# Substitutions in a minibinder against a DUF4102 protein

The target is a DUF4102 domain-containing protein from Enterobacteriaceae.

Target sequence: MEQPKTITQDRQVVSLKPTDGKDRIVVKVQSKASPGLSVESRNGSQTKSWLYRPYLNGKQIKVTLGAYPAMSLAQVREAHAKAGR

Starting binder: ESEEESAEAVLRYIIERAERLLEKLERNQPGGAPEAVEFLVEIFEILSSSSNPELRKFKDRLLEALEENGDEDITVEDFLKRVARIAREIIEE

Predicted structure:
Amino acid sequence: MEQPKTITQDRQVVSLKPTDGKDRIVVKVQSKASPGLSVESRNGSQTKSWLYRPYLNGKQIKVTLGAYPAMSLAQVREAHAKAGR
Amino acid sequence: ESEEESAEAVLRYIIERAERLLEKLERNQPGGAPEAVEFLVEIFEILSSSSNPELRKFKDRLLEALEENGDEDITVEDFLKRVARIAREIIEE
């Protein structure tokens, strides 16, 4: 079962599932502004989690932004790109 | 405009926006979550680029507070609470 290396479309978020033998998968979301945006899918869950994990002074910050579908791919991508300008 | 845009002005902006966003999120108002994402990225950009000693102090204290979580992600709400608290503490010094 193939999972995308990078999320570019909403249907990829909807269908994102961990590979066999794992409880979760995290995949980067394509963004032009700055790195650090990802989505997490957990086995047995219908909702997905948006993650922001940038580096500051060589340390990785780890923030859970919210849930899909409450916040759509378009919303999170737009918010991320807008601020990163 | 004045060249003396102070760290205090930046910190007050951070406090005001963080507290307003927390209220929006607590009331589940539309657009709150995307706006919080926007602000979070803006904060990191400000802290990454600033050479101001007071903003460095803010950055150092924020990083120290975030280390308390170890490997776990924090919620955006918890992040905003810490940002506002630390910024207030610095202004009150």

All structures and binding effects described here are computed predictions, not measurements.

## Ile74Tyr

The binder's loop residue Ile74 makes backbone hydrogen bonds with target Lys62 and Thr64. How does Ile74Tyr change affinity?

It probably leaves it unchanged. The bonds persist, presumably because they need no particular side chain. The starting binder remains the template, the best design so far, from which each mutant is made.

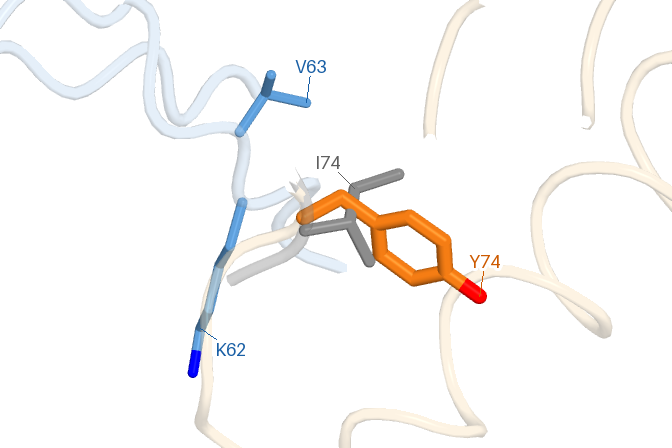
Ile74Tyr near target Lys62 and Val63, with the old side chain gray, the new one orange and target residues blue. Each close-up shows one of several predicted models, with close polar atoms joined by dashes; some don't hold up in repeat predictions, and the text doesn't count them.

## Val37Ala/Ser48Glu/Glu67Ala

Binder Val37 rests against target Leu65, Met71 and Ala79, Ser48 grazes target Leu56, and Glu67 forms a salt bridge with target Lys59. True or false: Val37Ala/Ser48Glu/Glu67Ala would boost affinity.

False; predicted affinity drops. Ala37 reaches only target Leu65, and the salt bridge disappears. Either loss could contribute.

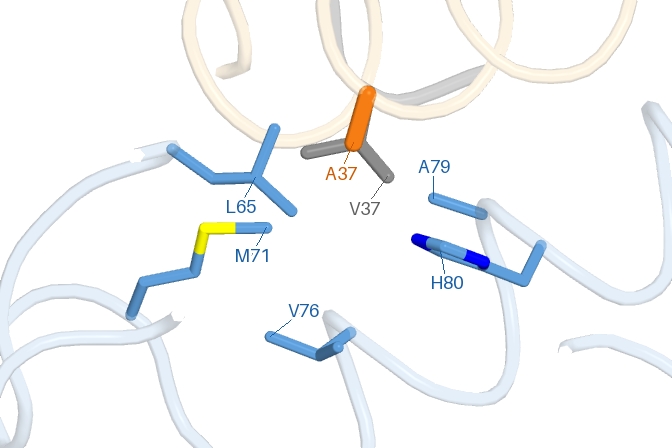
Val37Ala among target Leu65, Met71 and Ala79.

## Leu63Ala

Leu63, on binder helix 3, lies against target Leu56 and Asn57. Will the Leu63Ala mutant bind worse?

No, about equally in the prediction, so the template stays. Alanine keeps both partners, and gains and losses elsewhere may cancel.

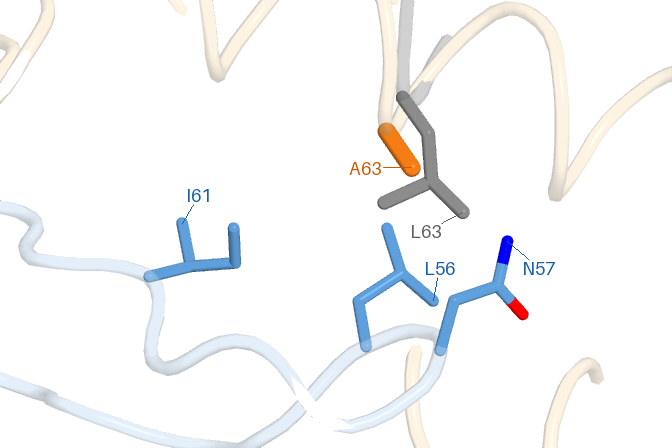
Leu63Ala near target Leu56, Asn57 and Ile61.

## Asp73Thr

In the binder's loop, Asp73 forms a salt bridge with target Arg53 and touches target Lys62. What does Asp73Thr do to affinity?

Probably little, and it is not kept. Threonine lies along target Lys62, Val63 and Thr64, which may offset the lost charge pair.

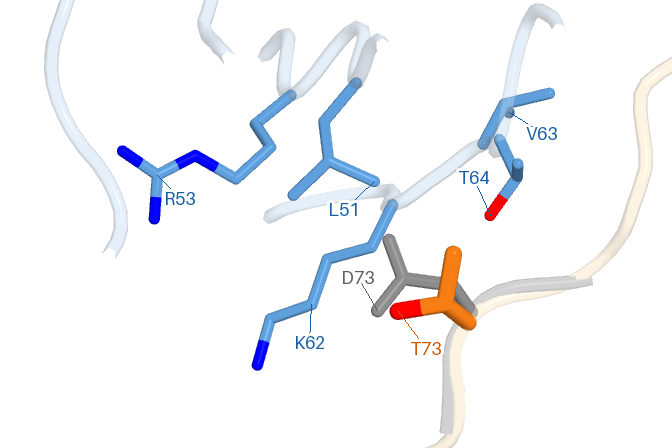
Asp73Thr near target Arg53 and Lys62 to Thr64.

## Leu40His/Glu45Tyr

On binder helix 2, Leu40 nestles against target Tyr52 and Val63, while Glu45 skims target Ala83 and Gly84. True or false: Leu40His/Glu45Tyr would strengthen binding.

False; computed affinity falls sharply. No reliable bound arrangement emerges. Polar histidine may suit this hydrophobic patch poorly, though the tyrosine could share the blame.

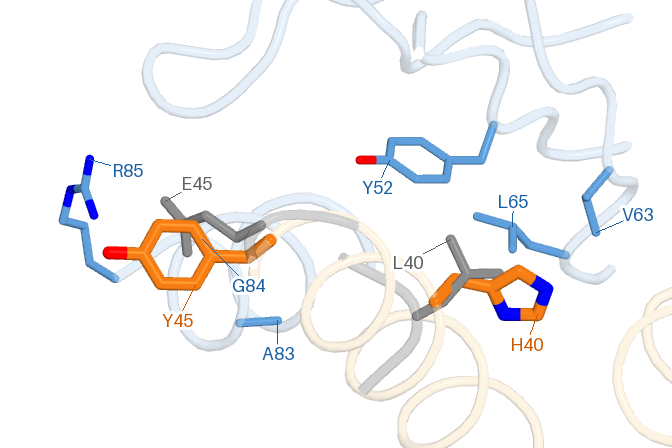
Leu40His/Glu45Tyr with target Tyr52, Val63, Ala83 and Gly84.

## Ala33Gly/Phe44Val

On the same helix, Ala33 touches target Met71, and Phe44 covers target Pro54 and Leu56. Is Ala33Gly/Phe44Val going to bind worse?

No, it is predicted to bind better and becomes the template. Gly33 hardly reaches target Met71 and Val44 keeps target Pro54, while binder Val37 gains target Val76 and His80. Smaller residues may let the helix settle closer, but neither substitution is tested alone.

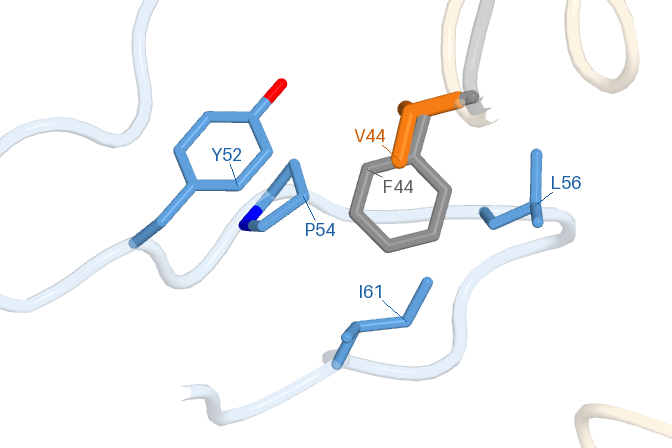
Phe44Val near target Tyr52, Pro54 and Leu56.

## Glu38Thr/Glu45Gln/Ile74Val

Binder Glu38 lies against target Ala79, Lys82 and Ala83, Glu45 hydrogen-bonds to target Ser34, and Ile74 pairs with the target's strand. How does Glu38Thr/Glu45Gln/Ile74Val change affinity?

It probably raises it, and all three carry forward. Thr38 hydrogen-bonds to the backbone of target Ala79, Gln45 loses its hydrogen bond, and Val74 adds packing against target Val63. The new bond and packing may together outweigh the loss.

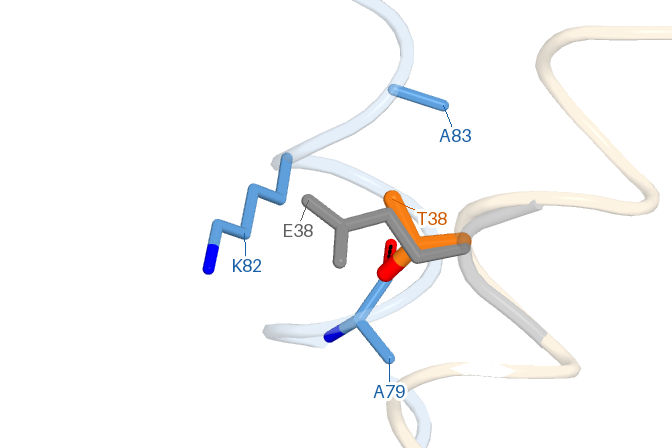
Glu38Thr beside target Ala79, Lys82 and Ala83.

## Lys59Ala

The binder's Lys59, on helix 3, touches target Leu56 and hydrogen-bonds to target Asn57. True or false: Lys59Ala would raise affinity.

True, predicted affinity rises, making this the template. Ala59 retains target Leu56, binder Arg56 and Asp60 now bond to target Asn57, and binder Ser48 bonds to the backbone of target Tyr55. Removing the long lysine plausibly lets these neighbours approach.

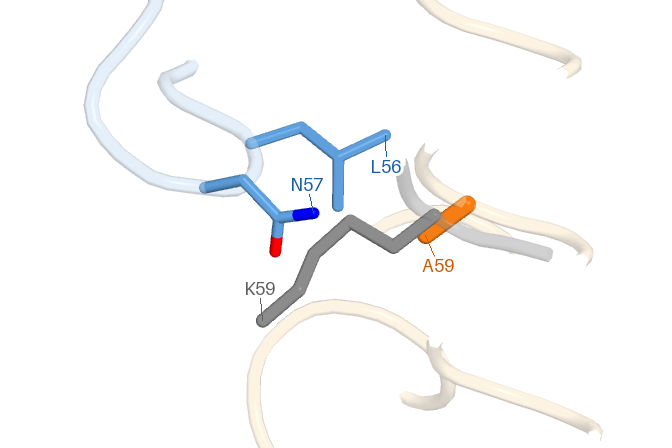
Lys59Ala beside target Leu56 and Asn57.

## Ser48Asn/Asp60Pro/Asp73Thr

Binder Ser48 and Asp60 hold that target loop, while binder Asp73 pairs with target Arg53 and hydrogen-bonds to target Thr64. Will Ser48Asn/Asp60Pro/Asp73Thr bind worse?

Yes, binding is expected to weaken. Asn48 bonds to the backbone of target Tyr55 and Asn57, but Pro60 and Thr73 give up polar contacts, which may matter more.

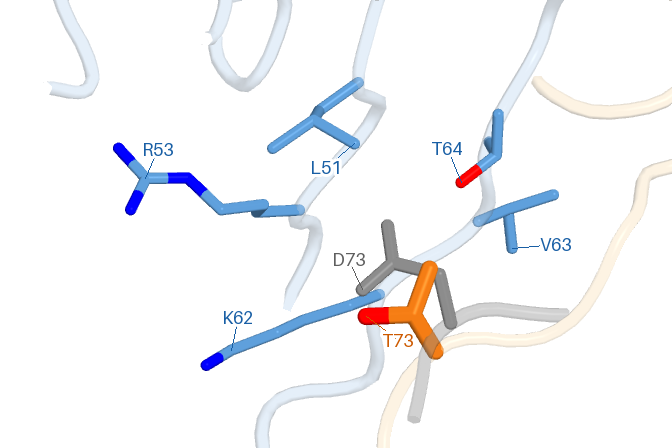
Asp73Thr with target Arg53 and Lys62 to Thr64.

## Glu42Leu/Val74Thr/Phe79Ile

Binder Glu42 touches target Ala83, Val74 sits against target Val63, and Phe79, on helix 4, brushes target Ile61. How does Glu42Leu/Val74Thr/Phe79Ile affect affinity?

It probably lowers it greatly. The binder cannot be placed with confidence, so contacts offer no explanation. Threonine's hydroxyl beside a hydrophobic partner, or a binder core disturbed by losing phenylalanine, could be responsible.

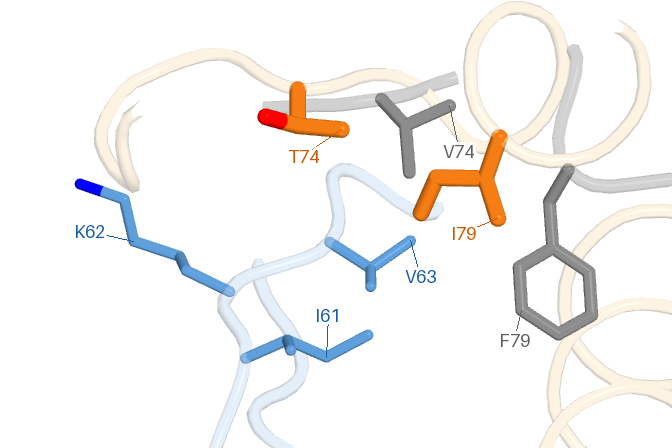
Val74Thr/Phe79Ile near target Ile61, Lys62 and Val63.

## Leu63Ala on the current template

Binder Leu63 now touches target Leu56, Asn57 and Lys59. True or false: Leu63Ala would boost affinity here.

False; modelled affinity goes down. Alanine loses target Asn57, and the binder's bonds to target Tyr55 and Arg53 vanish too. A substitution tolerated earlier may now be costly because the binder sits differently.

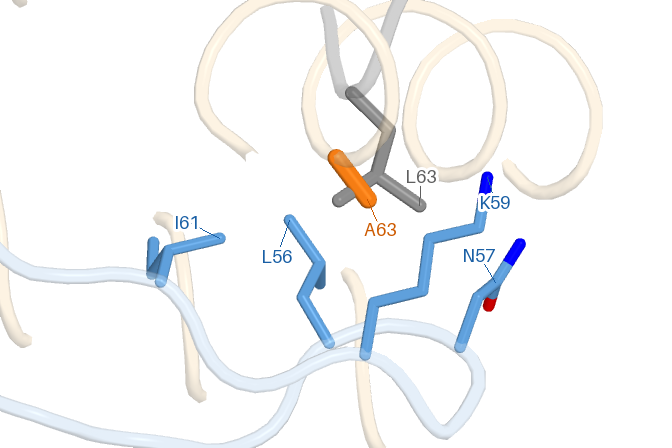
Leu63Ala near target Leu56, Asn57 and Lys59.

## Glu35Gln/Asp73Thr

Binder Glu35 has no lasting target contact, whereas Asp73 engages target Arg53 and Lys62 to Thr64. Is Glu35Gln/Asp73Thr going to bind worse?

Yes, far worse in the prediction. Thr73 keeps only target Lys62, and helix 2 loses contacts with target Lys82 and Ala83. Aspartate may matter more now that it also bonds to target Thr64, although Glu35Gln could contribute indirectly.

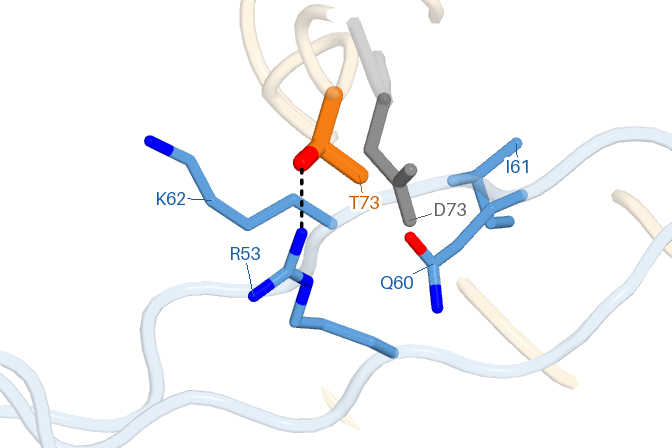
Asp73Thr near target Arg53 and Lys62, with the old binder overlaid on the new pose.

## Asp60Pro

Asp60, on binder helix 3, hydrogen-bonds to target Asn57. How does Asp60Pro alone change affinity?

It probably lowers it. That bond disappears, as do those from binder Ser48 and Arg56. Proline lacks a backbone amide hydrogen and may also distort the helix.

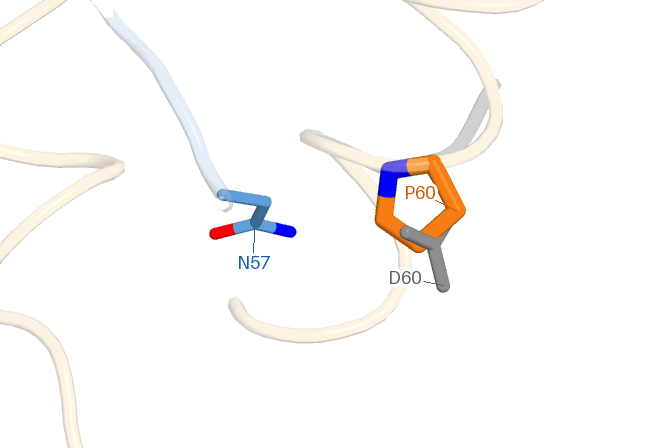
Asp60Pro beside target Asn57.

## Leu66Ile

Farther along that helix, Leu66 leans on target Ile61. True or false: Leu66Ile would tighten binding.

False; predicted affinity stays about level, and the template keeps leucine. Isoleucine meets the same partner, so similar hydrophobic bulk apparently suffices when nothing else is substituted.

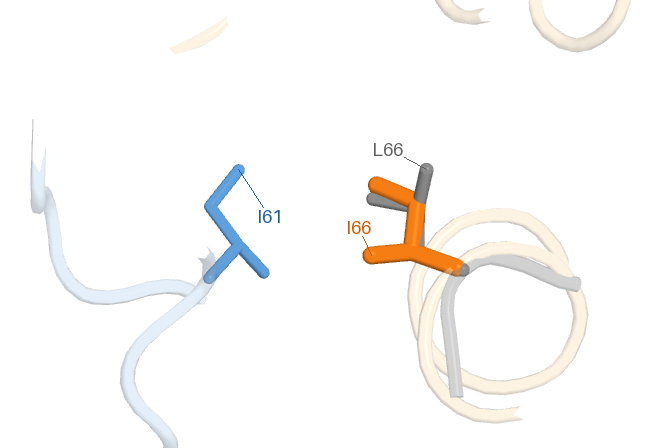
Leu66Ile beside target Ile61.

## Thr75Ser/Glu89Asp

The binder's loop residue Thr75 only grazes target Val63 and Thr64, and Glu89, on binder helix 4, has no steady target partner. Will Thr75Ser/Glu89Asp bind worse?

Yes, computed binding weakens. The substituted residues' contacts are unchanged and do not explain it, though binder Ser48, Arg56 and Ala59 lose their hold on the target loop.

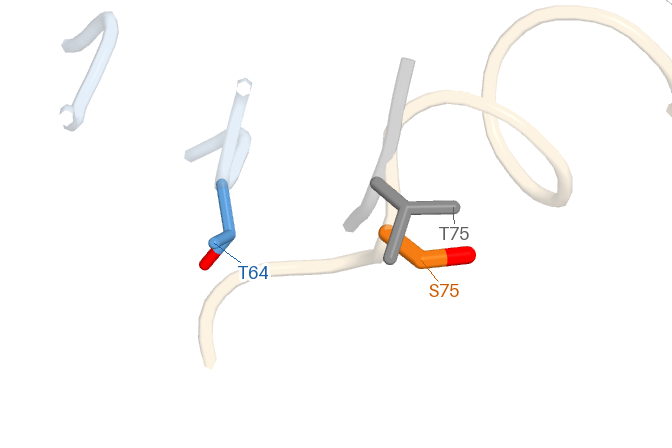
Thr75Ser beside target Thr64.

## Ser48Asn/Leu66Ile

Binder Ser48 bonds to the backbone of target Tyr55, and Leu66 touches target Ile61. What does Ser48Asn/Leu66Ile do to affinity?

It probably cuts it steeply. Ile66 keeps its partner and Asn48 adds target Leu56 and Asn57, but binder Ala59 and Leu63, respectively, lose those residues. Asparagine may displace its neighbours.

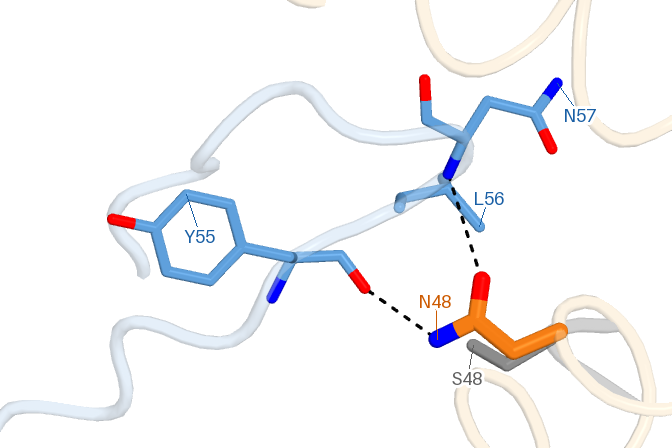
Ser48Asn near target Tyr55, Leu56 and Asn57.

## Ser48Asn

The template's Ser48, on helix 2, offers target Tyr55 a small hydroxyl group. True or false: Ser48Asn alone would improve affinity.

False; expected affinity declines. Asparagine again adds contacts while binder Gln45, Arg56 and Ala59 lose theirs, consistent with crowding. The larger drop with Leu66Ile suggests that a substitution neutral alone can hurt in combination.

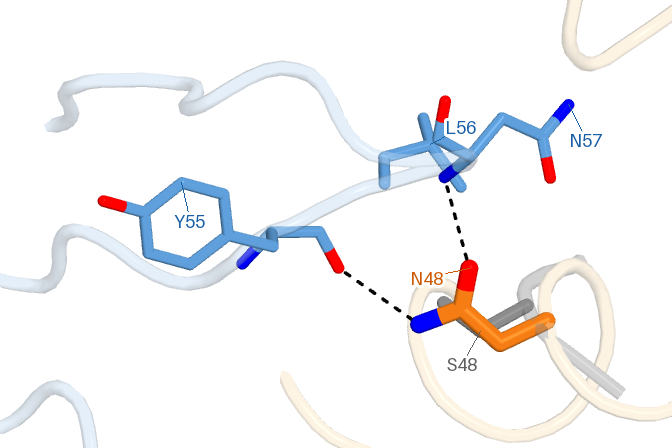
Ser48Asn beside target Tyr55, Leu56 and Asn57.

## Ala36Ser

Ala36, on binder helix 2, makes no persistent target contact. Is Ala36Ser going to bind worse?

Yes, it is predicted to. Serine finds no steady partner either, so any effect is presumably indirect. It favors helices less than alanine does, and binder Ser48, Ala59 and Asp73 each lose a contact.

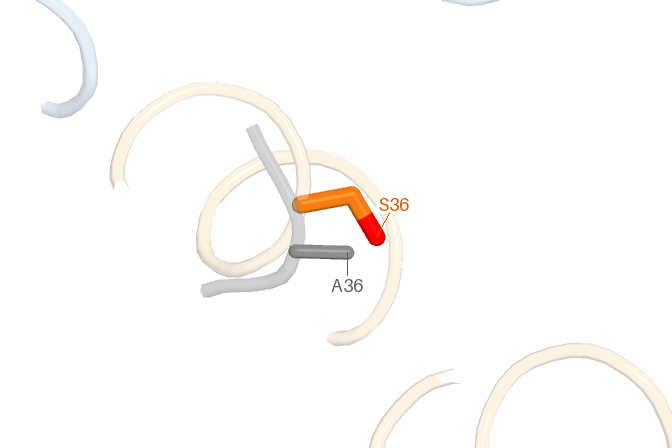
Ala36Ser, with no target residue close enough to draw.

## What this target wants

The best design overall carries Ala33Gly/Glu38Thr/Phe44Val/Glu45Gln/Lys59Ala/Ile74Val. It is predicted to bind far better than the starting binder, with a confidently modelled interface.

Final binder: ESEEESAEAVLRYIIERAERLLEKLERNQPGGGPEAVTFLVEIVQILSSSSNPELRKFADRLLEALEENGDEDVTVEDFLKRVARIAREIIEE

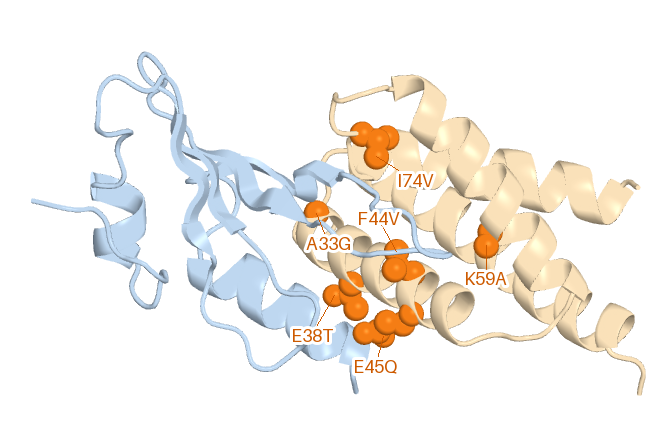
The final complex, with the target pale blue, the binder pale orange and side chains that differ from the start as orange spheres.

On binder helix 2, the predictions favor hydrophobic Val37, Leu40 and Val41 against the target patch formed by Tyr52, Val63, Leu65, Met71 and Ala79. Compact Gly33, Thr38 and Val44 fit alongside them, though each is tested only in combination.

Around the target's Tyr55 to Asn57 loop, they favor a small residue at binder position 59, hydrogen bonds from binder Ser48, Arg56 and Asp60, and the bulk of binder Leu63. Binder position 66 suits an aliphatic side chain against target Ile61. Acidic binder residues 67, 71 and 73 meet target Lys59, Lys62 and Arg53, respectively, while binder Val74 pairs its backbone with the target's strand.

The predictions disfavor asparagine at binder position 48, proline at 60, serine at 36 and, in the final setting, alanine at 63. Combinations that put polar residues at 40 or 74 also fare badly. An added contact appears worthwhile only if the surrounding ones survive.